Student: The target is the spinach chloroplast ATP synthase epsilon chain: MTLNLCVLTPNRSIWNSEVKEIILSTNSGQIGVLPNHAPTATAVDIGILRIRLNDQWLTLALMGGFARIGNNEITILVNDAERGSDIDPQEAQQTLEIAEANLRKAEGKRQKIEANLALRRARTRVEASNTISS

The starting antibody Fv, with each chain numbered sequentially, is: VH: QVQLVQSGAEVKKPGSSVKVSCKASGGTYNDLDIHWVRQAPGQGLEYLGYILSFFGNTNYNEKFKGRVTITADKSTSTAYMELSSLRSEDTAVYYCARGPLNPNPGAIQYWGQGTMVTVSS VL: DVVMTQSPLSLPVTLGQPASISCRSSQSLLLEPGVNLLYWFQQRPGQSPRRLIYKASNRDSGVPDRFSGSGSGTDFTLKISRVEAEDVGVYYCMQGLEVPFTFGQGTKLEIK

Structure prediction before any mutation:
């Protein structure tokens, strides 16, 4: 049995094929989705989506959004997404270092909130770029 | 069976607005994932935008951003496209279209019958 | 925007003969191995468009097997093995990868 997975940003498709399983990061933790999963809707946190194809796992970096699950179909609409394999690890690490520095320099509530979001995104991109199955 | 039934033809003056309805029936989802496409007389197909009603998300072709508004009413299974500040070049047949239960918004499959909108002074 | 280019734009064909329509995209439409977000539509005179082929090579239900789609990446082809009188109309390719979804210019198929 398989799941039909569709990952979208508002203006483009990122993933559109059958998968065996996913592991999705939500604001309450990770959830695993297998075929015949009960219908659900959930917020998707800034984090990793793991996708199982037969014996292989792939990763996507997701920048937050929502998921609709039901009838062996999964639709994930996110603000932004990148395949782990498309992320340059050196660029991702440099962006992480910049985000860390910006958080240390941030003054006031607004700057700190923005810097923390940038840090979370940068960490997620680094994690996805290190594309380690399992 | 999936069916899309559109509102009737309209004749409008330049500078006015038009609102075309698209009532969906059939299928197993209550969600309205509807695309809008137009065709000027003797011309090809031009995409306007979509609504994914479950997500509350719309996206518009930049060419029409600011003039087009797409909405949906889930209680009546009806989507609407409103085009404002009409010009003579907006004269076209306007179609709504829906994908299968497949959530891919680019998988347009079922088309309404079309609504002719004529803009003339 | 992804530009879709069809050729030929006019295609006169003798009944019973094959027909072939080319579609090229300005960007690769390959999303995963074997998954190209390219679609073919037929519009008969006076009718709404009808989808023939989805994801480059998959025939919709009720579409005759004389229609076939092929191609990957940026180059795609729709073939009709034996043209019938009911095949008269305009054929469009469309990319479904990113908004705005864009169509080729159309290929008008006529019987000689």
């Amino acid at each position: 049995m398989t799941l039909n997975l569709c990952v979208l940003t508002p203006n483009r498709s990122i993933w559109n094929s059958e998968v065996k399983e996913i592991i999705l990061s939500t604001n309450s933790g990770q959830i695993g989705v297998l075929p015949n999963h009960a219908p659900t809707a959930t917020a998707v946190d800034i984090g990793i989506l793991r996708i199982r194809l037969n014996d292989q796992w792939l990763t996507l970096a997701l920048m937050g959004g929502f998921a609709r699950i039901g009838n062996n179909e999964i639709t994930i609409l996110v603000n932004d997404a990148e395949r782990g394999s498309d992320i340059d690890p050196q660029e991702a690490q440099q962006t992480l270092e910049i985000a860390e520095a910006n958080l240390r320099k941030a003054e006031g509530k607004r700057q700190k909130i923005e810097a923390n979001l940038a840090l979370r995104r940068a960490r997620t991109r680094v994690e996805a770029s290190n594309t380690i199955s399992s | 069976q999936v069916q899309l039934v559109q509102s009737g033809a309209e004749v409008k003056k330049p500078g006015s607005s038009v609102k075309v309805s698209c009532k969906a029936s059939g299928g197993t989802y209550n969600d309205l994932d509807i695309h809008w496409v137009r065709q000027a007389p003797g011309q090809g197909l031009e995409y306007l935008g979509y609504i994914l009603s479950f997500f509350g998300n719309t996206n518009y072709n930049e060419k029409f951003k600011g003039r087009v508004t797409i909405t949906a009413d889930k209680s009546t299974s009806t989507a609407y496209m409103e085009l404002s500040s009409l010009r003579s070049e907006d004269t076209a047949v306007y179609y709504c279209a829906r994908g299968p239960l497949n959530p891919n918004p680019g998988a347009i499959q079922y088309w309404g019958q079309g609504t002719m909108v004529t803009v003339s002074s | 925007d992804v530009v879709m280019t069809q050729s030929p734009l006019s295609l006169p064909v003798t009944l019973g003969q094959p027909a072939s329509i080319s579609c090229r995209s300005s960007q690769s439409l390959l999303l995963e191995p074997g998954v190209n977000l390219l679609y073919w539509f037929q519009q008969r005179p006076g009718q709404s468009p009808r989808r023939l082929i989805y994801k480059a090579s998959n025939r919709d239900s009720g579409v005759p097997d004389r229609f076939s789609g092929s191609g990957s990446g940026t180059d795609f082809t729709l073939k009709i093995s034996r043209v019938e009188a009911e095949d008269v109309g305009v054929y469009y390719c469309m990319q479904g990868l990113e908004v705005p979804f864009t169509f080729g210019q159309g290929t008008k198929l006529e019987i000689k």

Tutor: Every structure here, and every gain, loss or tie, is computed rather than measured.

Student: With H: and L: marking the antibody's heavy and light chains, can I order H:asparagine 59 to isoleucine plus L:leucine 31 to serine without worrying about losing binding?

Tutor: No, predicted binding drops. H:Ile59 touches target Pro10 but loses asparagine's hydrogen bond to its backbone. L:Leu31 lay against target residues Ser13 through Asn16, which the small serine hardly reaches. Either loss could be responsible.

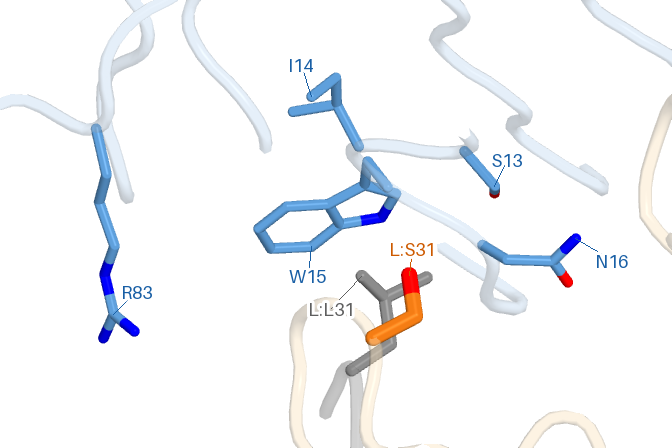
L:leucine 31 to serine is shown near target Ser13 through Asn16, with the old side chain gray, the new orange and the target blue. Each close-up shows one of several predicted models, with close polar atoms joined by dashes; only those that persist from model to model count as bonds in the text.

Student: Tell me if L:leucine 37 to glutamate plus L:glutamate 98 to glutamine compromises binding.

Tutor: Yes, severely, according to the prediction. Neutral glutamine cannot keep L:Glu98's salt bridge to target Arg12, and L:Glu37 puts a charge where leucine grazed the target. The variant cannot be placed reliably, so the cause is uncertain.

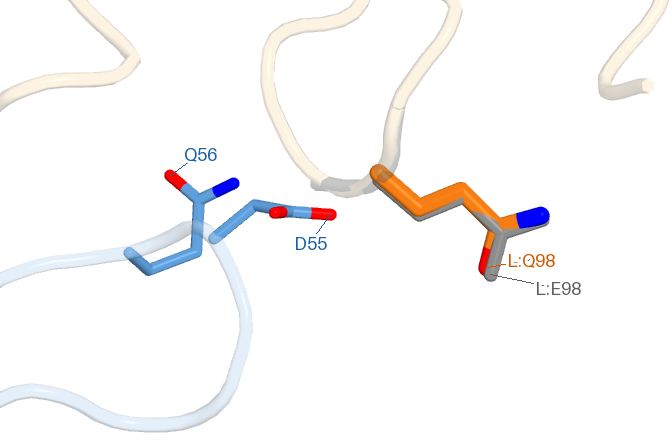
L:glutamate 98 to glutamine appears with target Asp55 and Gln56, the old binder overlaid on the new pose.

Student: What is the net effect of H:asparagine 104 to phenylalanine?

Tutor: A predicted gain, making this the running best. In CDR-H3, asparagine only brushed target Cys6 and Asn16, whereas the ring rests on target Leu8, plausibly burying hydrophobic surface.

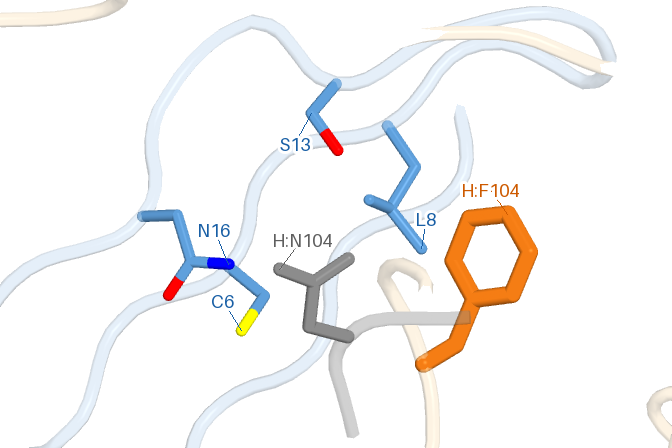
H:asparagine 104 to phenylalanine appears with target Cys6, Leu8 and Asn16.

Student: Good or bad for binding: H:asparagine 57 to leucine plus H:leucine 101 to arginine?

Tutor: Good, as modelled, and both carry forward. H:Leu57 keeps the contact with target Leu77 and adds Pro10, both nonpolar partners. H:Arg101 lies against target Glu73, which leucine scarcely reached, and its backbone hydrogen-bonds to target Arg68, despite their like charges. Neither mutation earns sole credit.

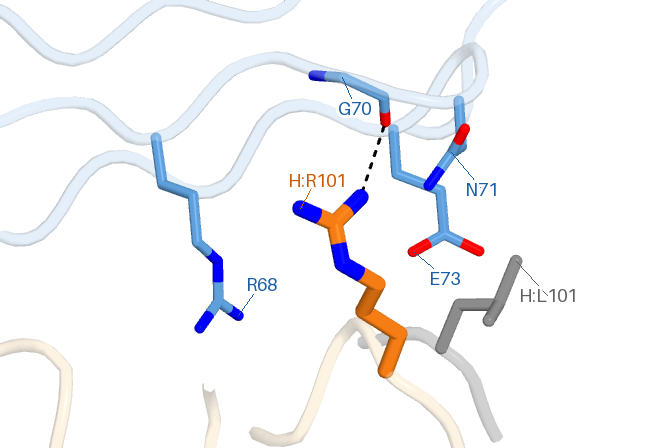
H:leucine 101 to arginine appears with target Arg68 and Glu73.

Student: Can I safely order H:proline 105 to arginine plus H:alanine 107 to aspartate?

Tutor: Yes, binding is expected to hold steady, so the running best stays. H:Arg105 trades proline's contact with target Asn16 for Asn4, Cys6 and a salt bridge to Glu73, without evident benefit. H:Asp107 makes no lasting contact.

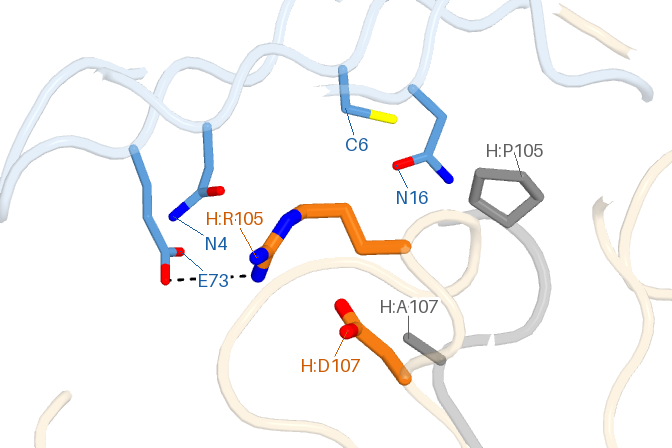
H:proline 105 to arginine and H:alanine 107 to aspartate appear with target Asn4, Cys6 and Glu73, the old binder overlaid on the new pose.

Student: Tell me if those two mutations compromise binding alongside H:asparagine 30 to serine and L:valine 35 to threonine.

Tutor: No, predicted binding is about unchanged, and none is kept. Here H:Arg105 touches target Cys6 and Asn16, while H:Phe104 leaves target Leu8 and Arg12, perhaps an even trade. The other mutated residues hardly engage the target.

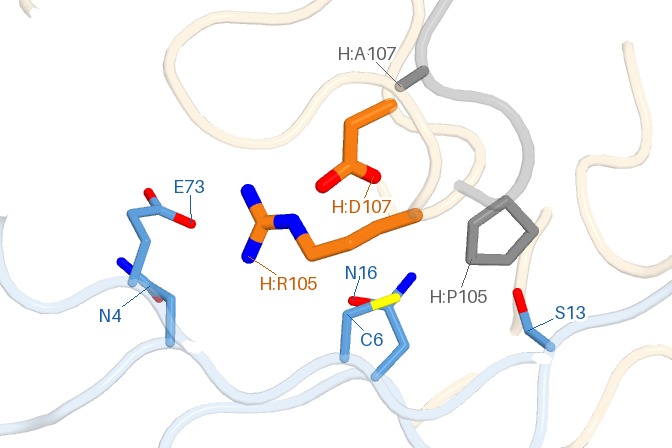
H:proline 105 to arginine and H:alanine 107 to aspartate appear with target Cys6 and Asn16.

Student: What is the net effect of H:arginine 101 to lysine, H:phenylalanine 104 to methionine, L:glutamate 98 to asparagine and L:valine 99 to leucine?

Tutor: A computed net loss. L:Asn98 gives up the salt bridge to target Arg12, and H:Lys101 only grazes target Glu73; either may matter. H:Met104 still covers target Leu8, and L:Leu99 preserves the backbone pairing with target Asn11.

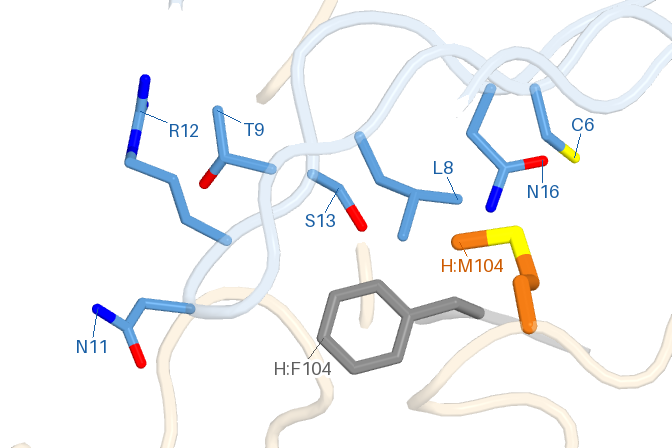
H:phenylalanine 104 to methionine appears with target Cys6, Leu8 and Asn16.

Student: Good or bad: L:phenylalanine 101 to leucine?

Tutor: Neither, by prediction, and it is not adopted. Neither side chain has a stable hold on the target, which probably explains the tolerance.

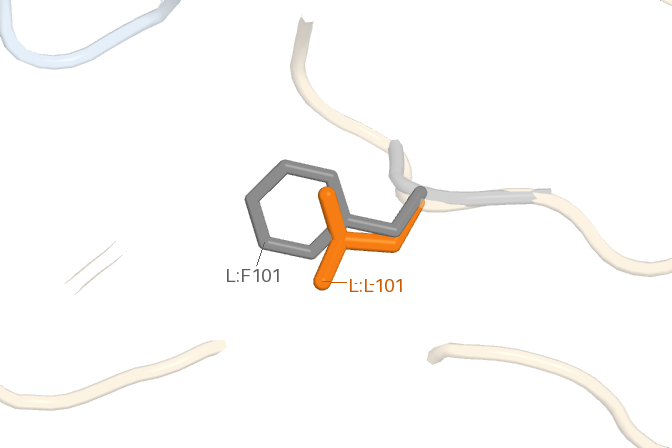
L:phenylalanine 101 to leucine appears with no target residue near enough to draw.

Student: Can I order L:leucine 31 to valine without risking binding?

Tutor: No, binding is predicted to drop. The backbone hydrogen bond to target Arg83 survives, but of the four target residues that leucine covered, valine keeps only Ile14. It may be too short for this site.

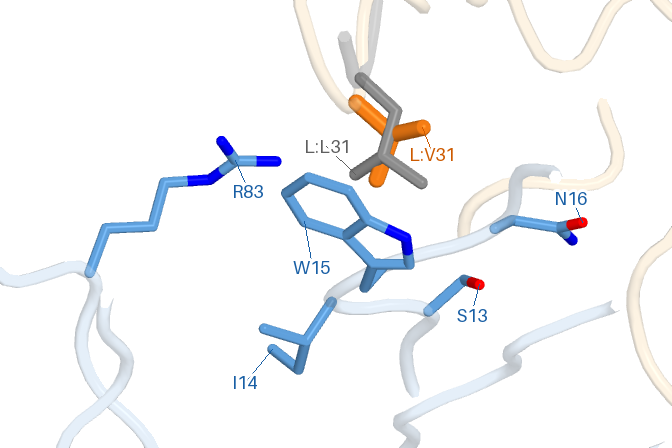
L:leucine 31 to valine appears with target Ile14, Trp15 and Arg83.

Student: Tell me if binding suffers with H:arginine 101 to serine, H:asparagine 102 to glycine, H:phenylalanine 104 to asparagine and L:glutamate 32 to serine.

Tutor: No, modelled binding is about level, and the running best stands. L:Ser32 loses the salt bridge to target Arg83 and hydrogen bonds to Trp15 and Ser17. New hydrogen bonds, from H:Ser101 to target Glu73 and H:Asn104 to target Asn16, may compensate.

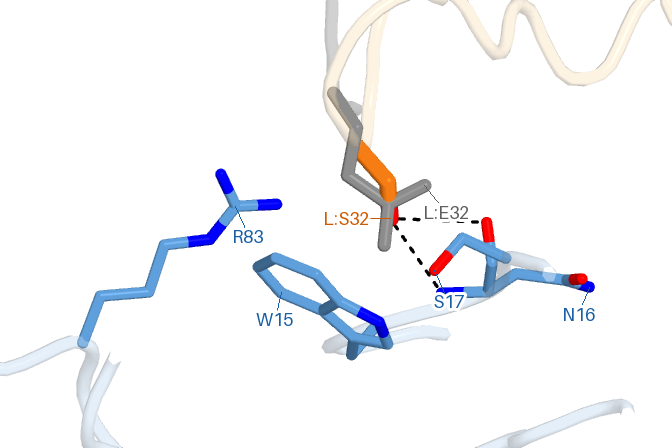
L:glutamate 32 to serine appears with target Trp15, Ser17 and Arg83.

Student: What is the net effect of H:phenylalanine 55 to isoleucine, H:asparagine 59 to phenylalanine, H:asparagine 102 to leucine and L:glutamate 32 to histidine?

Tutor: A predicted loss. H:Ile55 keeps target Phe66 and Leu77 but misses Arg68 and Thr75. H:Phe59 forfeits hydrogen bonds to target Pro10 and Asn11, and L:His32 lacks the bridge to target Arg83. H:Leu102's new contacts with target Arg68 and Glu73 apparently cannot make up the difference.

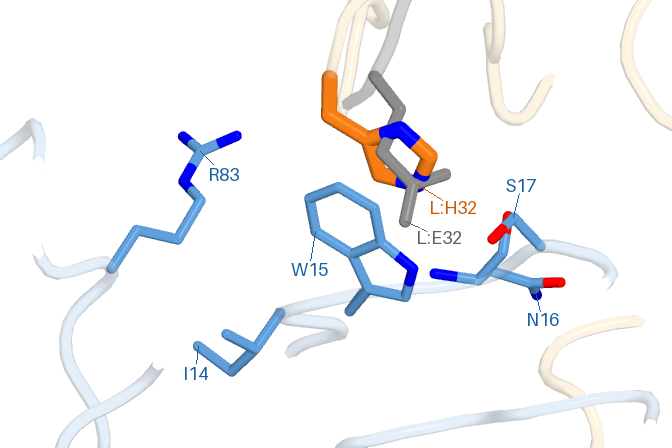
L:glutamate 32 to histidine appears with target Trp15, Asn16 and Arg83.

Student: Good or bad: H:asparagine 30 to serine, H:proline 103 to glycine, L:valine 35 to threonine and L:phenylalanine 101 to leucine?

Tutor: Good, though the predicted gain is slight; all four join the running best. H:Gly103 loses proline's contact with target Thr75, and the others make little or none, so their contacts do not explain it. Glycine may let the loop resettle, as H:Asn102 now meets target Glu73.

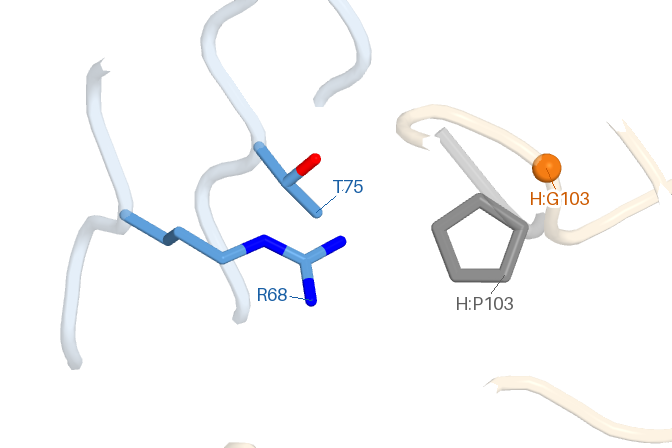
H:proline 103 to glycine appears with target Arg68 and Thr75.

Student: Can I order H:phenylalanine 54 to aspartate plus H:arginine 101 to glutamine without losing binding?

Tutor: Yes, computed binding holds steady, though neither is retained. H:Asp54 exchanges the ring's contact with target Ala41 for a salt bridge to Arg68, possibly a fair swap. H:Gln101 still touches target Glu73 but loses the backbone hydrogen bond to Arg68.

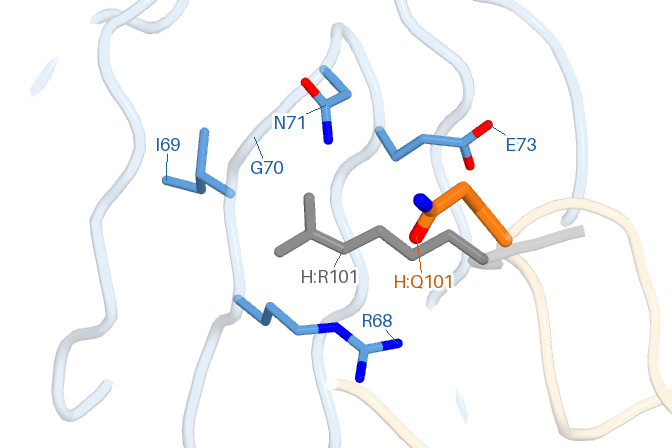
H:arginine 101 to glutamine appears with target Arg68 and Glu73.

Student: Tell me if H:phenylalanine 104 to asparagine plus H:proline 105 to arginine compromises binding.

Tutor: It doesn't; predicted binding strengthens, giving a new running best. Where proline had no lasting contact, H:Arg105 lies along target Leu8 and hydrogen-bonds to the backbone of Thr9, Pro10 and Arg12. H:Asn104 swaps the ring's latest partners, target Pro10 and Asn11, for Cys6 and a hydrogen bond to Asn16. Arginine's several donors suit backbone carbonyls, but it brought no gain alongside H:Phe104 and H:Asp107, so its neighbours probably matter.

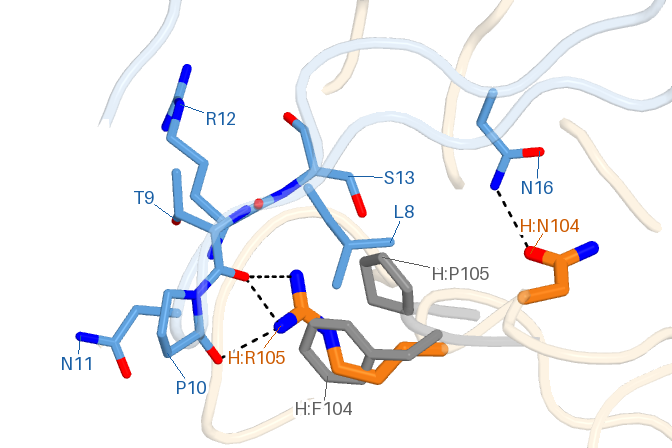
H:proline 105 to arginine and H:phenylalanine 104 to asparagine appear with target Leu8 through Ser13 and Asn16.

Student: What is the net effect of H:leucine 32 to isoleucine, H:asparagine 102 to threonine, H:arginine 105 to glycine and L:arginine 59 to leucine?

Tutor: A modelled loss. H:Gly105 abandons arginine's network along the target backbone, the likeliest cause, even though H:Thr102 gains contacts around target Asn4 and Ile74. The other two positions stay off the target.

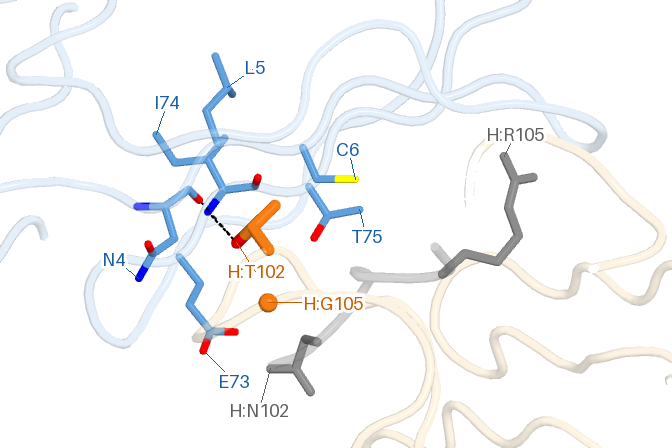
H:asparagine 102 to threonine and H:arginine 105 to glycine appear with target Asn4, Cys6 and Ile74, the old binder overlaid on the new pose.

Student: Good or bad: H:serine 30 to leucine plus H:glycine 103 to asparagine?

Tutor: Bad, in the prediction. H:Leu30 touches target Arg68 but cannot make serine's hydrogen bond to it. H:Asn103 bonds to target Asn16 and Glu73, yet H:Arg101 and H:Asn102 both let go of that glutamate, suggesting an unhelpful loop rearrangement.

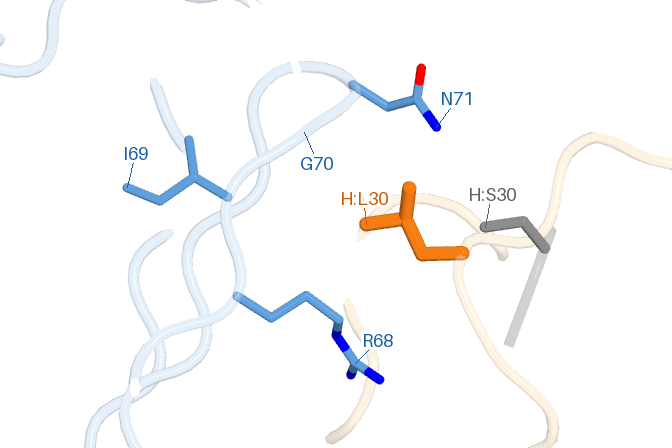
H:serine 30 to leucine appears with target Arg68 and Gly70.

Student: Can I safely order H:serine 30 to tyrosine plus L:leucine 31 to isoleucine?

Tutor: Yes, expected binding is about the same, leaving the running best in place. H:Tyr30 loses the hydrogen bond to target Arg68, but H:Tyr29 supplies one. L:Ile31 keeps only target Trp15, and L:Glu32 loses its salt bridge. The contacts do not fully explain the tie, though retaining leucine's bulk may help.

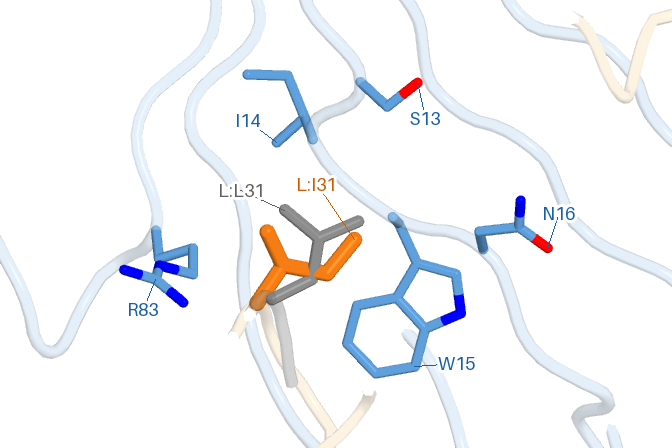
L:leucine 31 to isoleucine appears with target Ser13, Ile14 and Trp15.

Student: Tell me if L:glutamate 32 to serine alone compromises binding.

Tutor: Yes, predicted binding weakens. Glutamate rested on target Trp15, hydrogen-bonded to Asn16 and Ser17, and formed a salt bridge with Arg83. Serine manages only a hydrogen bond to that arginine. Its earlier harmlessness probably depended on the surrounding mutations.

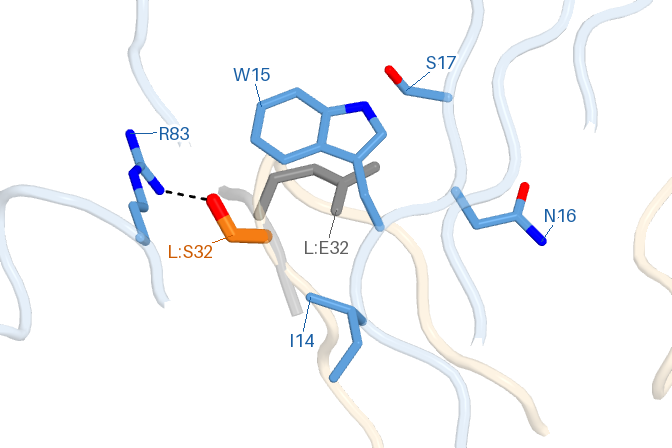
L:glutamate 32 to serine appears with target Trp15 through Ser17 and Arg83.

Student: Which design comes out best overall?

Tutor: The variant that pairs the restored H:Asn104 with H:Arg105, predicted to bind far better than the start. It also carries H:Ser30, H:Leu57, H:Arg101, H:Gly103, L:Thr35 and L:Leu101.

Its sequence is: VH: QVQLVQSGAEVKKPGSSVKVSCKASGGTYSDLDIHWVRQAPGQGLEYLGYILSFFGLTNYNEKFKGRVTITADKSTSTAYMELSSLRSEDTAVYYCARGPRNGNRGAIQYWGQGTMVTVSS VL: DVVMTQSPLSLPVTLGQPASISCRSSQSLLLEPGTNLLYWFQQRPGQSPRRLIYKASNRDSGVPDRFSGSGSGTDFTLKISRVEAEDVGVYYCMQGLEVPLTFGQGTKLEIK

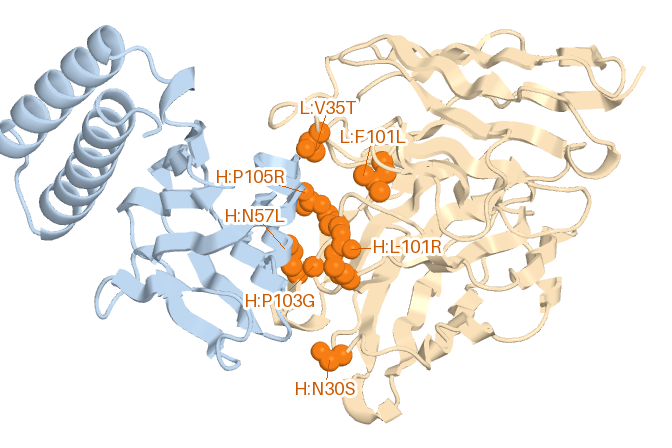
The final complex shows the target pale blue and the binder pale orange, with side chains that differ from the start as orange spheres.

Student: What does this target want from a binder?

Tutor: Along target Asn11 through Ser17, the predictions favor a leucine-sized hydrophobic residue at L:31 and glutamates at L:32 and L:98, facing target Arg83 and Arg12. L:Leu97 and L:Val99 pair with this stretch through their backbones, and L:Lys55 hydrogen-bonds to target Asn16.

In the heavy chain, they favor nonpolar H:Phe55 and H:Leu57 around target Leu77, and hydrogen-bond donors toward the backbone at target Pro10: H:Tyr50, H:Asn59 and H:Arg105, the last together with H:Asn104. Target Arg68 is met by polar H:Ser30 and acidic H:Asp31, and target Glu73 by H:Arg101 and H:Asn102, though H:101 tolerates some other polar residues.

The clearest predicted penalties come from shrinking L:Leu31 or L:Glu32. Neutralizing L:Glu98, making H:Asn59 hydrophobic or removing the H:Arg105 side chain also looks unfavorable, although that evidence comes only from combined mutations.